The target is the peptide methionine sulfoxide reductase MsrA from Alphaproteobacteria, an enzyme that repairs oxidized methionine. The sequence used may be one domain of it.

Target sequence: MQSIYLAGGCFWCTEAIFNQVKGINKIIPGYIGGKTPNPTYNMICNGNTGHAEAIECNFDEKIISLDDILEIFFSTHDPTQLNGQGNDIGTQYRSAIFCSTKLQKNKVDKFINSIQSNYVKKIVTEVKYGETFFKAEEYHFDYFKKNSNVPYCEIVIKPKLEKLKLIHGNKCNKF

The starting design is a 67-residue minibinder: MPFYRFLSPRRRALARRFEPRVREIFREHGSLGLSAQFFALGEAFQGLDEEEQEVSTRVELEVLRER

Here is the predicted structure of the unmutated complex.
């Protein structure tokens, strides 16, 4: 079992994506990479905490590899958009990966280098390790499952899930 | 709003009640990311029954489409 922290825009999106993936044992939305201790969602939304919205992703490397997780992550958001993701503008929506160990960080760095040529623009994904993760408020847990008919879910999240199914369907649970 | 003509009188009354609050919330939170705007709408419309939620969701979508 390993943990990795993935920030690919609004954590409702990232949570919904990885909830479909085989070999993921636990997903927790939260905040990481900033200086403000014990941040609240309202503080994050103001954009001045330095934290990214992220998920804690706990995965079984016997079922899904780190490379598989990274393939899914990079294909389901725009890693070349600085300090935002689509219409979610601000450093809290930045592309970032926070690793559990230095070894995991090195593997992530190598993976990014190997896929850079697939992008016209430079990948701007921040990669760090040793950062403290703060769980989000209960309202945010399983947001897509609880709120699948809300317009944000229809307009932003569902298209990402369709792309996930098309590209990575063999790595996903039944939709 | 054009979609009101397709609603029953009950649903139309609900939509007319919800529309000013939806517009106010989008206006007040318009500088935030889109997800934060929908968080604010969720906070404002707690406790709705299923029919009320269907109507509020449709109003939210139609107001967003104007932008």
């Amino acid at each position: 079992m390993q943990s990795i922290y993935l920030a690919g825009g609004c954590f409702w999106c990232t949570e919904a994506i990885f909830n479909q993936v085989k070999g993921i044992n636990k997903i927790i939305p939260g905040y990481i990479g900033g200086k403000t201790p014990n941040p609240t969602y309202n503080m994050i939304c103001n954009g001045n905490t330095g934290h990214a919205e992220a998920i804690e992703c706990n995965f079984d490397e016997k079922i899904i590899s780190l490379d598989d997780i990274l393939e899914i992550f990079f294909s389901t958001h725009d890693p070349t958009q600085l300090n935002g993701q689509g219409n979610d503008i601000g450093t809290q929506y930045r592309s970032a990966i926070f690793c559990s160990t230095k070894l995991q960080k090195n593997k992530v760095d190598k993976f990014i280098n190997s896929i850079q040529s697939n992008y016209v623009k430079k990948i701007v994904t921040e990669v760090k390790y040793g950062e403290t993760f703060f769980k989000a408020e209960e309202y945010h847990f399983d947001y897509f499952k609880k709120n699948s008919n809300v317009p944000y879910c229809e307009i932003v999240i569902k298209p990402k899930l369709e792309k996930l199914k098309l590209i990575h369907g063999n790595k996903c649970n039944k939709f | 709003m054009p979609f009101y003509r397709f609603l029953s009188p009950r649903r139309r009354a609900l939509a007319r009640r919800f529309e000013p609050r939806v517009r106010e919330i989008f206006r007040e939170h318009g500088s935030l990311g889109l997800s934060a705007q929908f968080f604010a709408l969720g906070e404002a419309f707690q406790g709705l029954d299923e029919e009320e939620q269907e109507v509020s969701t449709r109003v939210e979508l139609e107001v967003l489409r104007e932008r």

The site on the target combines loop residues, including Cys10, Asn87, Asp88 and Tyr93, with helical ones, including Trp12, Tyr41, Cys45, Tyr139, His140, Pro151 and Tyr152. The binder meets it with its third and fourth helices. Every structure and binding outcome here is a computer prediction, not a measurement. Edited residues are always the binder's, and the partners they touch are the target's.

What comes of Leu61→Arg, where the leucine in helix 4 rests against the target's Pro151?

The design is predicted to bind far better and becomes the running best. Arg61 gives up the proline contact and forms a salt bridge with Glu154. Its long, positively charged side chain probably collects a charge pairing that leucine cannot offer.

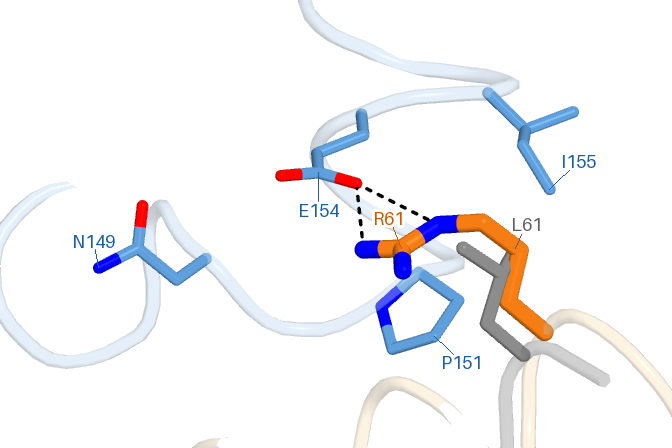
Leu61→Arg beside the target's Pro151 and Glu154, with the old side chain in gray, the new one in orange and target residues in blue. Throughout, dashed lines are the polar contacts of just the one model drawn; only those that persist from model to model count as bonds in the text.

How does Leu32→Ile/Leu34→Met/Ser35→Ala/Glu60→Leu fare? Leu32 grazes Cys45 and Glu60 grazes Pro151. In helix 3, Leu34 lies against Asn87 and Tyr152, while Ser35 sits against Cys10, Trp12 and Tyr152 and hydrogen-bonds to Asp88 and Tyr93.

This step is predicted to destabilize the complex severely, and it is dropped. No reliable binding pose emerges. Losing the serine hydroxyl may matter, since alanine has no side-chain hydrogen bonds, but any of the four edits could contribute.

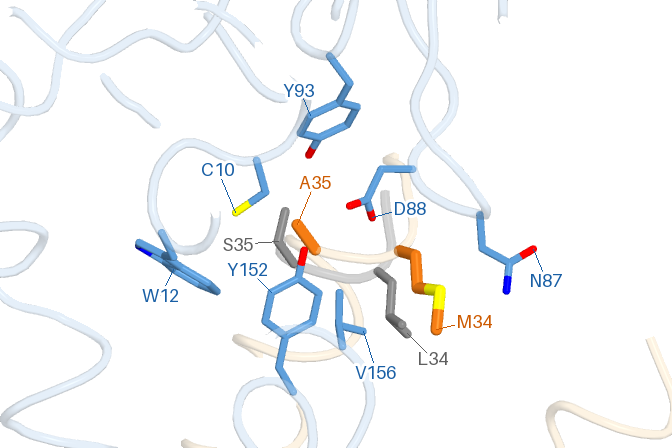
Ser35→Ala and Leu34→Met, with the target's Cys10, Trp12, Asp88, Tyr93 and Tyr152.

What about Phe6→Glu/Gly33→Ala/Gln46→Glu/Thr57→Ala? Phe6 and Gln46 have no steady partner, the loop residue Gly33 skims Asn87, Asp88, Ile89 and Tyr93, and Thr57 leans on Pro151.

Predicted binding is much better, and all four edits carry forward. Ala33 settles against Asp88 and Tyr93. Ala57 only brushes Asn149 and Pro151, while Glu60 now rests on that proline and Leu34 loses its packing against Asn87. Neither new glutamate holds a contact. The added methyl at 33 may fill a small gap, though the gain belongs to the set as a whole.

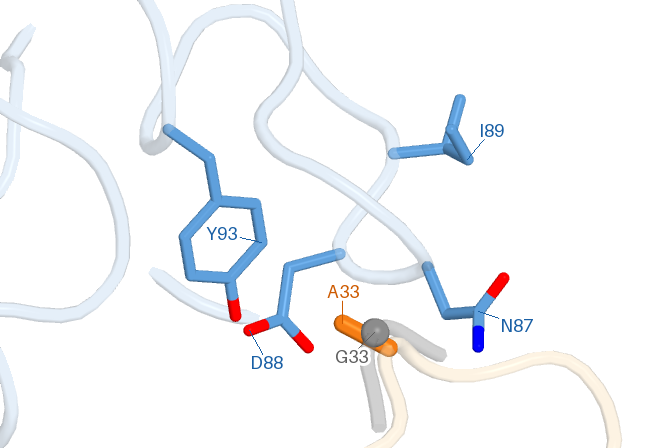
Gly33→Ala beside the target's Asn87, Asp88, Ile89 and Tyr93.

Where does Phe38→Gln/Gly42→Ser lead, given that Phe38 lies across Val150, Pro151 and Tyr152 and Gly42 just reaches Tyr139?

The variant is predicted to bind far worse and is set aside. The pose shifts, neither new residue keeps a steady contact, and Ala36 comes away from Cys45. A polar amide is probably a poor substitute for a ring on this hydrophobic patch, although the serine may share the blame.

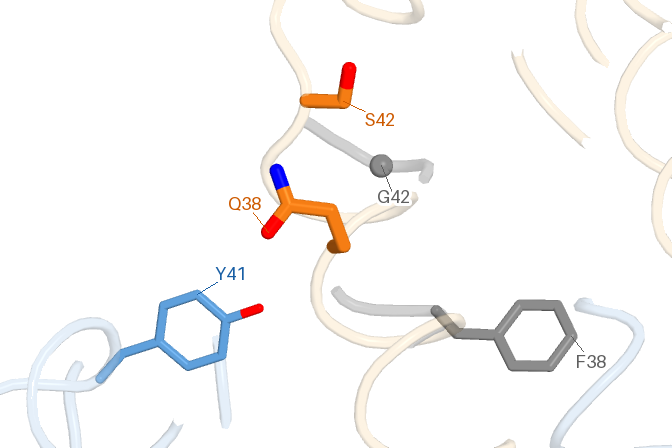
Phe38→Gln and Gly42→Ser with the target's Tyr41, the old binder laid onto the new pose.

What happens with Glu43→Gln/Ser56→Leu, at two helical positions with no steady hold on the target?

The pair is predicted to stabilize the complex and joins the running best. Gln43 lightly touches Tyr139, and Leu56 still has no steady partner. The contacts do little to explain the gain.

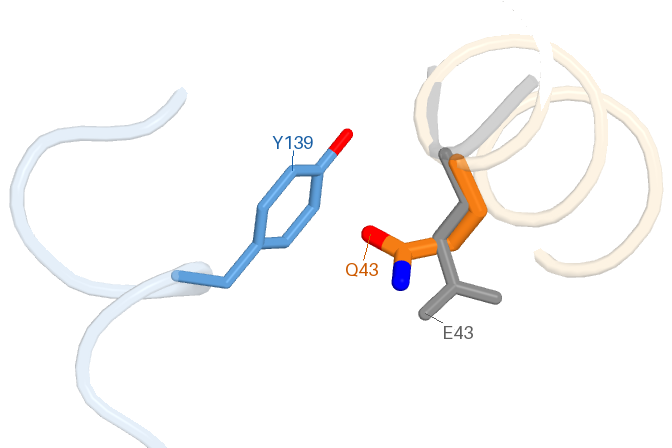
Glu43→Gln beside the target's Tyr139.

What does Phe38→Tyr do to the ring that covers Val150, Pro151 and Tyr152?

It is predicted to bind much worse, so phenylalanine stays. Tyr38 touches the same residues, and the contacts alone do not account for the loss. The only chemical difference is a hydroxyl, which may be crowded or costly to bury without a hydrogen-bond partner.

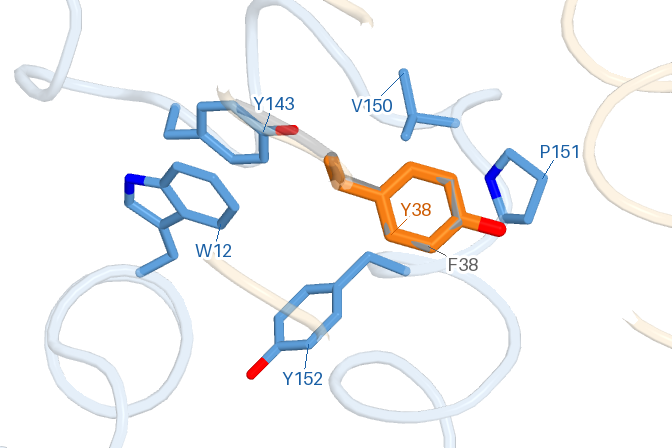
Phe38→Tyr among the target's Trp12, Tyr143, Val150, Pro151 and Tyr152.

How about Leu34→Tyr/Glu60→Ala? Leu34 rests on Tyr152 and makes a backbone hydrogen bond to Asp88, and Glu60 lies against Pro151.

A large destabilization is predicted, and both edits are discarded. Tyr34 keeps those interactions and adds Asn87 and Val156, while Ala60 still meets Pro151. Touching more of the target is no guarantee of a better fit: the ring may be too bulky here, or the glutamate may be missed.

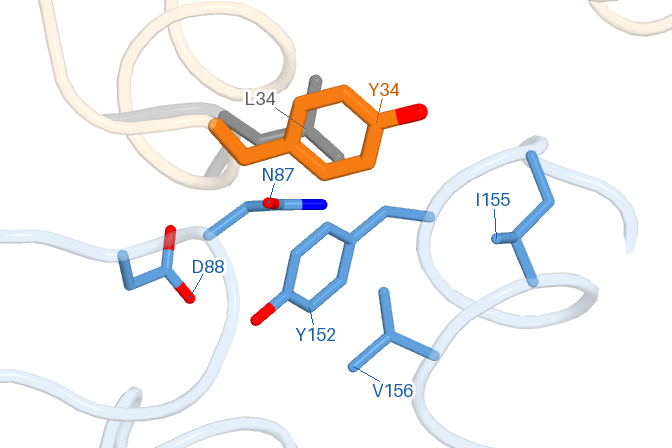
Leu34→Tyr near the target's Asn87, Asp88, Tyr152 and Val156.

What follows from Arg61→Lys, at the salt bridge with Glu154?

Predicted binding is essentially unchanged, and the running best keeps its arginine. Lys61 forms the same bridge, and Ala57 moves against Pro151. This suggests that a positive charge on a long side chain matters more than which group carries it.

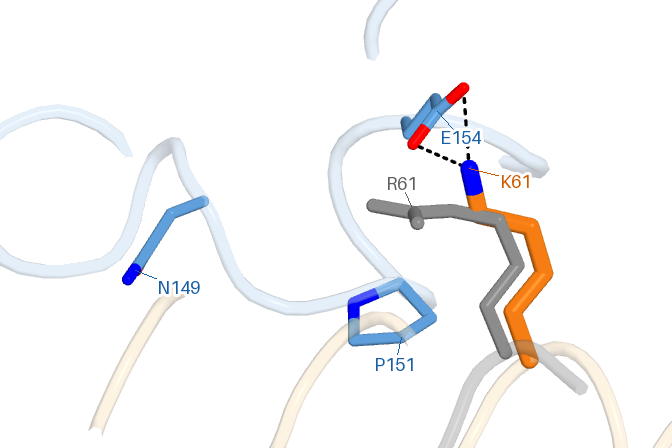
Arg61→Lys with the target's Asn149, Pro151 and Glu154.

What is the effect of Leu32→Met/Leu34→Glu/Ser35→Ala/Glu60→Ser? Leu32 brushes Cys45, Leu34 lies on Tyr152 and Glu60 on Pro151. Ser35 nestles against Cys10, Trp12 and Tyr152, with its hydroxyl bonded to Tyr93.

The design is predicted to bind far worse and is not kept. Glu34 trades Tyr152 for Asn87 and brings a negative charge close to Asp88. Ala35 loses Trp12 and the bond to Tyr93, although both backbone bonds to Asp88 survive. Met32 and Ser60 make only glancing contact. Charge repulsion and the missing hydroxyl are plausible causes, but this step cannot separate them.

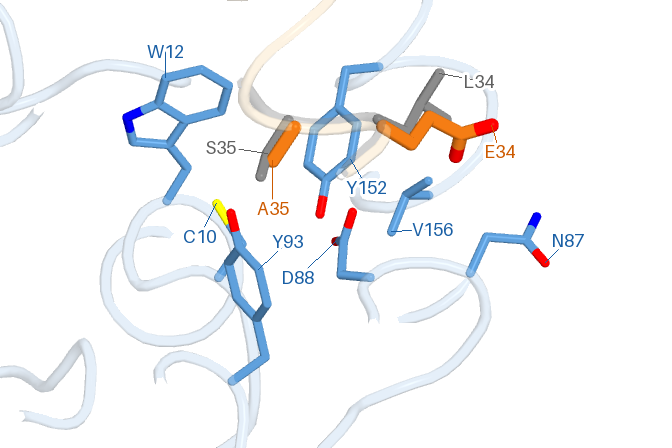
Ser35→Ala and Leu34→Glu, with the target's Trp12, Asn87, Asp88, Tyr93 and Tyr152.

How does the complex respond to Leu32→Phe/Ala33→Leu/Phe39→Trp/Glu60→Tyr? Leu32 grazes Cys45, Ala33 fits against Asp88 and Tyr93, Phe39 sits among Trp12, Tyr41, Tyr139 and His140, and Glu60 touches Pro151.

These edits are predicted to destabilize it greatly, and the running best stands. The binder can no longer be placed with confidence. Every edit adds bulk, so crowding is a reasonable guess, with no way to single out a position.

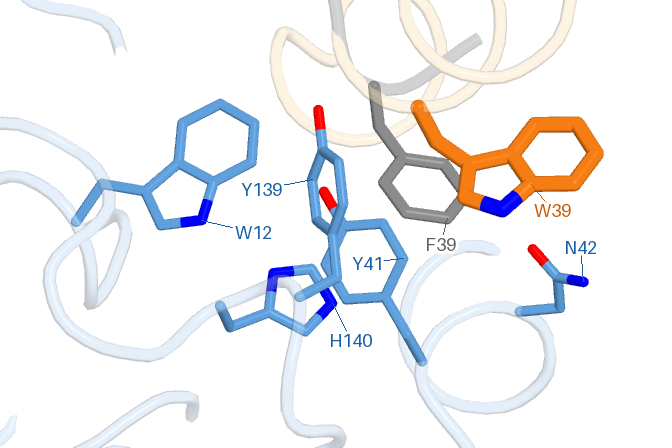
Phe39→Trp with the target's Trp12, Tyr41, Tyr139 and His140, the variant laid onto the earlier design's pose.

What about Leu34→Thr alone, where leucine meets Tyr152 and its backbone bonds to Asp88?

Threonine is predicted to bind worse, and leucine remains. Both interactions persist, so the explanation is uncertain. A shorter, more polar side chain may cover the tyrosine less well, and branching next to the backbone tends to suit a helix poorly.

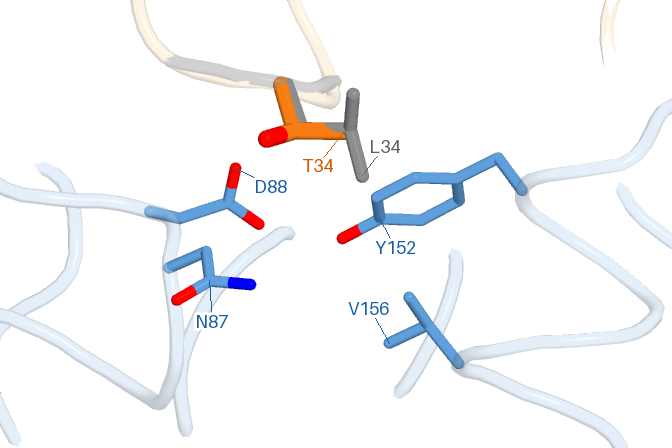
Leu34→Thr beside the target's Asn87, Asp88, Tyr152 and Val156.

What comes of Leu34→Val/Ala36→Glu, which changes that same leucine and the alanine resting on Cys45?

The prediction is for a less stable complex, so neither edit is adopted. Val34 holds Tyr152 and the backbone bond and adds Asn87. Glu36 keeps Cys45, lies against Tyr93 and hydrogen-bonds to Gln92 and Tyr93, while Ala57 meets Asn149. The new bonds may not repay the cost of shielding a charge from water, or valine may suffer from the same branching as threonine.

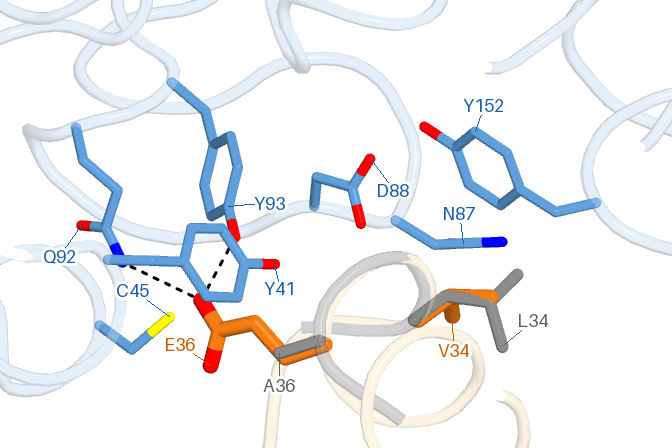
Ala36→Glu and Leu34→Val, with the target's Cys45, Asn87, Gln92, Tyr93 and Tyr152.

Where does Ala33→Gly/Phe38→Leu leave things, with Ala33 against Asp88 and Tyr93 and Phe38 over Val150, Pro151 and Tyr152?

Predicted binding is much worse, and the step is rejected. No dependable pose is found. Earlier designs docked with Gly33, so suspicion falls more on Leu38, which is hydrophobic but lacks a flat ring. The two edits remain untested apart in this design.

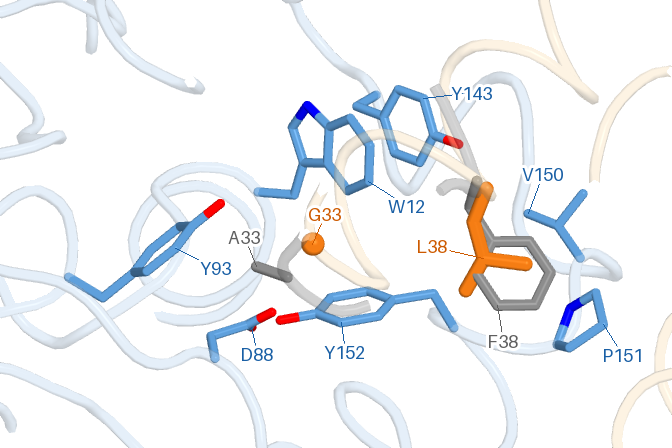
Phe38→Leu and Ala33→Gly, with the target's Asp88, Tyr93, Val150, Pro151 and Tyr152.

What does Phe39→Pro do at the cluster of Trp12, Tyr41, Tyr139 and His140?

It is predicted to destabilize the complex sharply, and Phe39 is retained. The variant has no convincing pose. Proline removes the ring from an aromatic pocket and lacks the backbone NH that a helix relies on, so both packing and helix shape probably suffer.

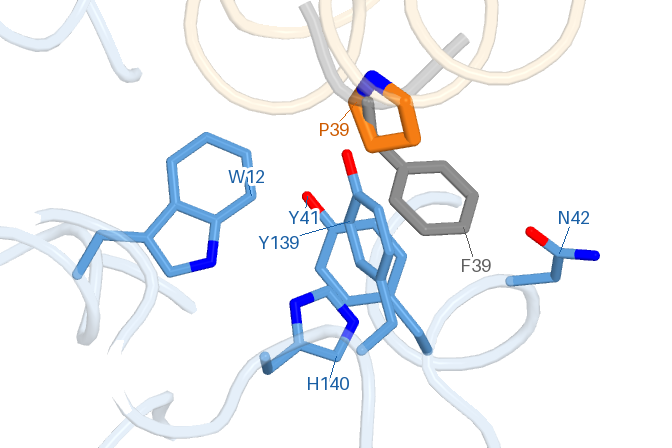
Phe39→Pro among the target's Trp12, Tyr41, Asn42, Tyr139 and His140.

How does Ala33→Met/Gly42→Ala fare, where Ala33 abuts Asp88 and Tyr93 and Gly42 skims Tyr139?

This pair is predicted to bind far worse and is left behind. Again the binder finds no trustworthy placement. Either position may be short of room, which would fit the earlier steps containing Leu33 or Ser42, though each of those also carried other edits.

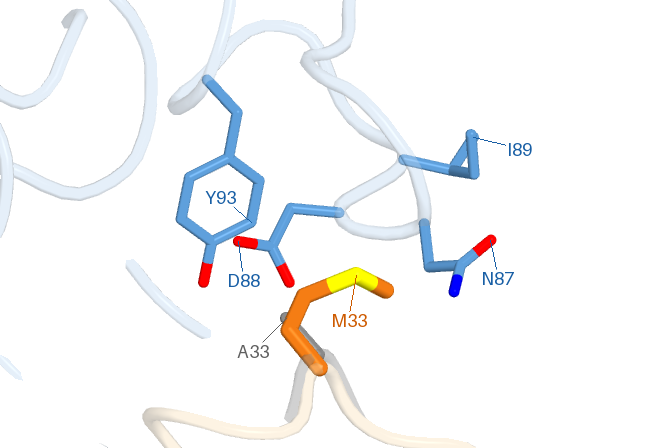
Ala33→Met beside the target's Asn87, Asp88, Ile89 and Tyr93.

The best design overall carries Phe6→Glu/Gly33→Ala/Glu43→Gln/Gln46→Glu/Ser56→Leu/Thr57→Ala/Leu61→Arg. Its interface is modelled with confidence, and it is predicted to bind far better than the start.

Final sequence: MPFYRELSPRRRALARRFEPRVREIFREHGSLALSAQFFALGQAFEGLDEEEQEVLARVEREVLRER

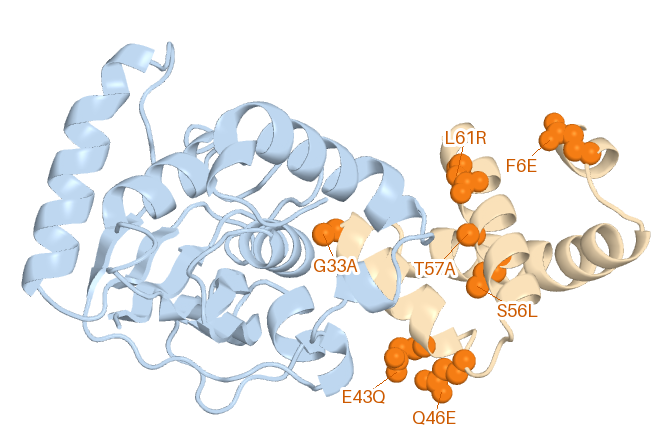
The whole final complex, with the target in pale blue, the binder in pale orange and side chains that differ from the start as orange spheres.

What does this target want from a binder?

The predictions favor phenylalanine at binder position 38, over the target's Val150, Pro151 and Tyr152, and at 39, among Trp12, Tyr41, Tyr139 and His140. They also favor a long, positive side chain at 61, arginine or lysine, to pair with Glu154. Leucine is preferred at 34, against Tyr152, where the backbone bonds to Asp88.

With less certainty, because these positions changed only alongside others, the predictions favor small residues at 33, 35, 36 and 42: alanine against Asp88 and Tyr93, serine bonding to Tyr93, alanine on Cys45, and glycine near Tyr139. The same caution applies to Glu60 on Pro151.

The clearest things to avoid are an added hydroxyl at 38, proline at 39 and threonine at 34. Extra bulk at 33 and a negative charge near Asp88 also appear only in designs predicted to bind worse.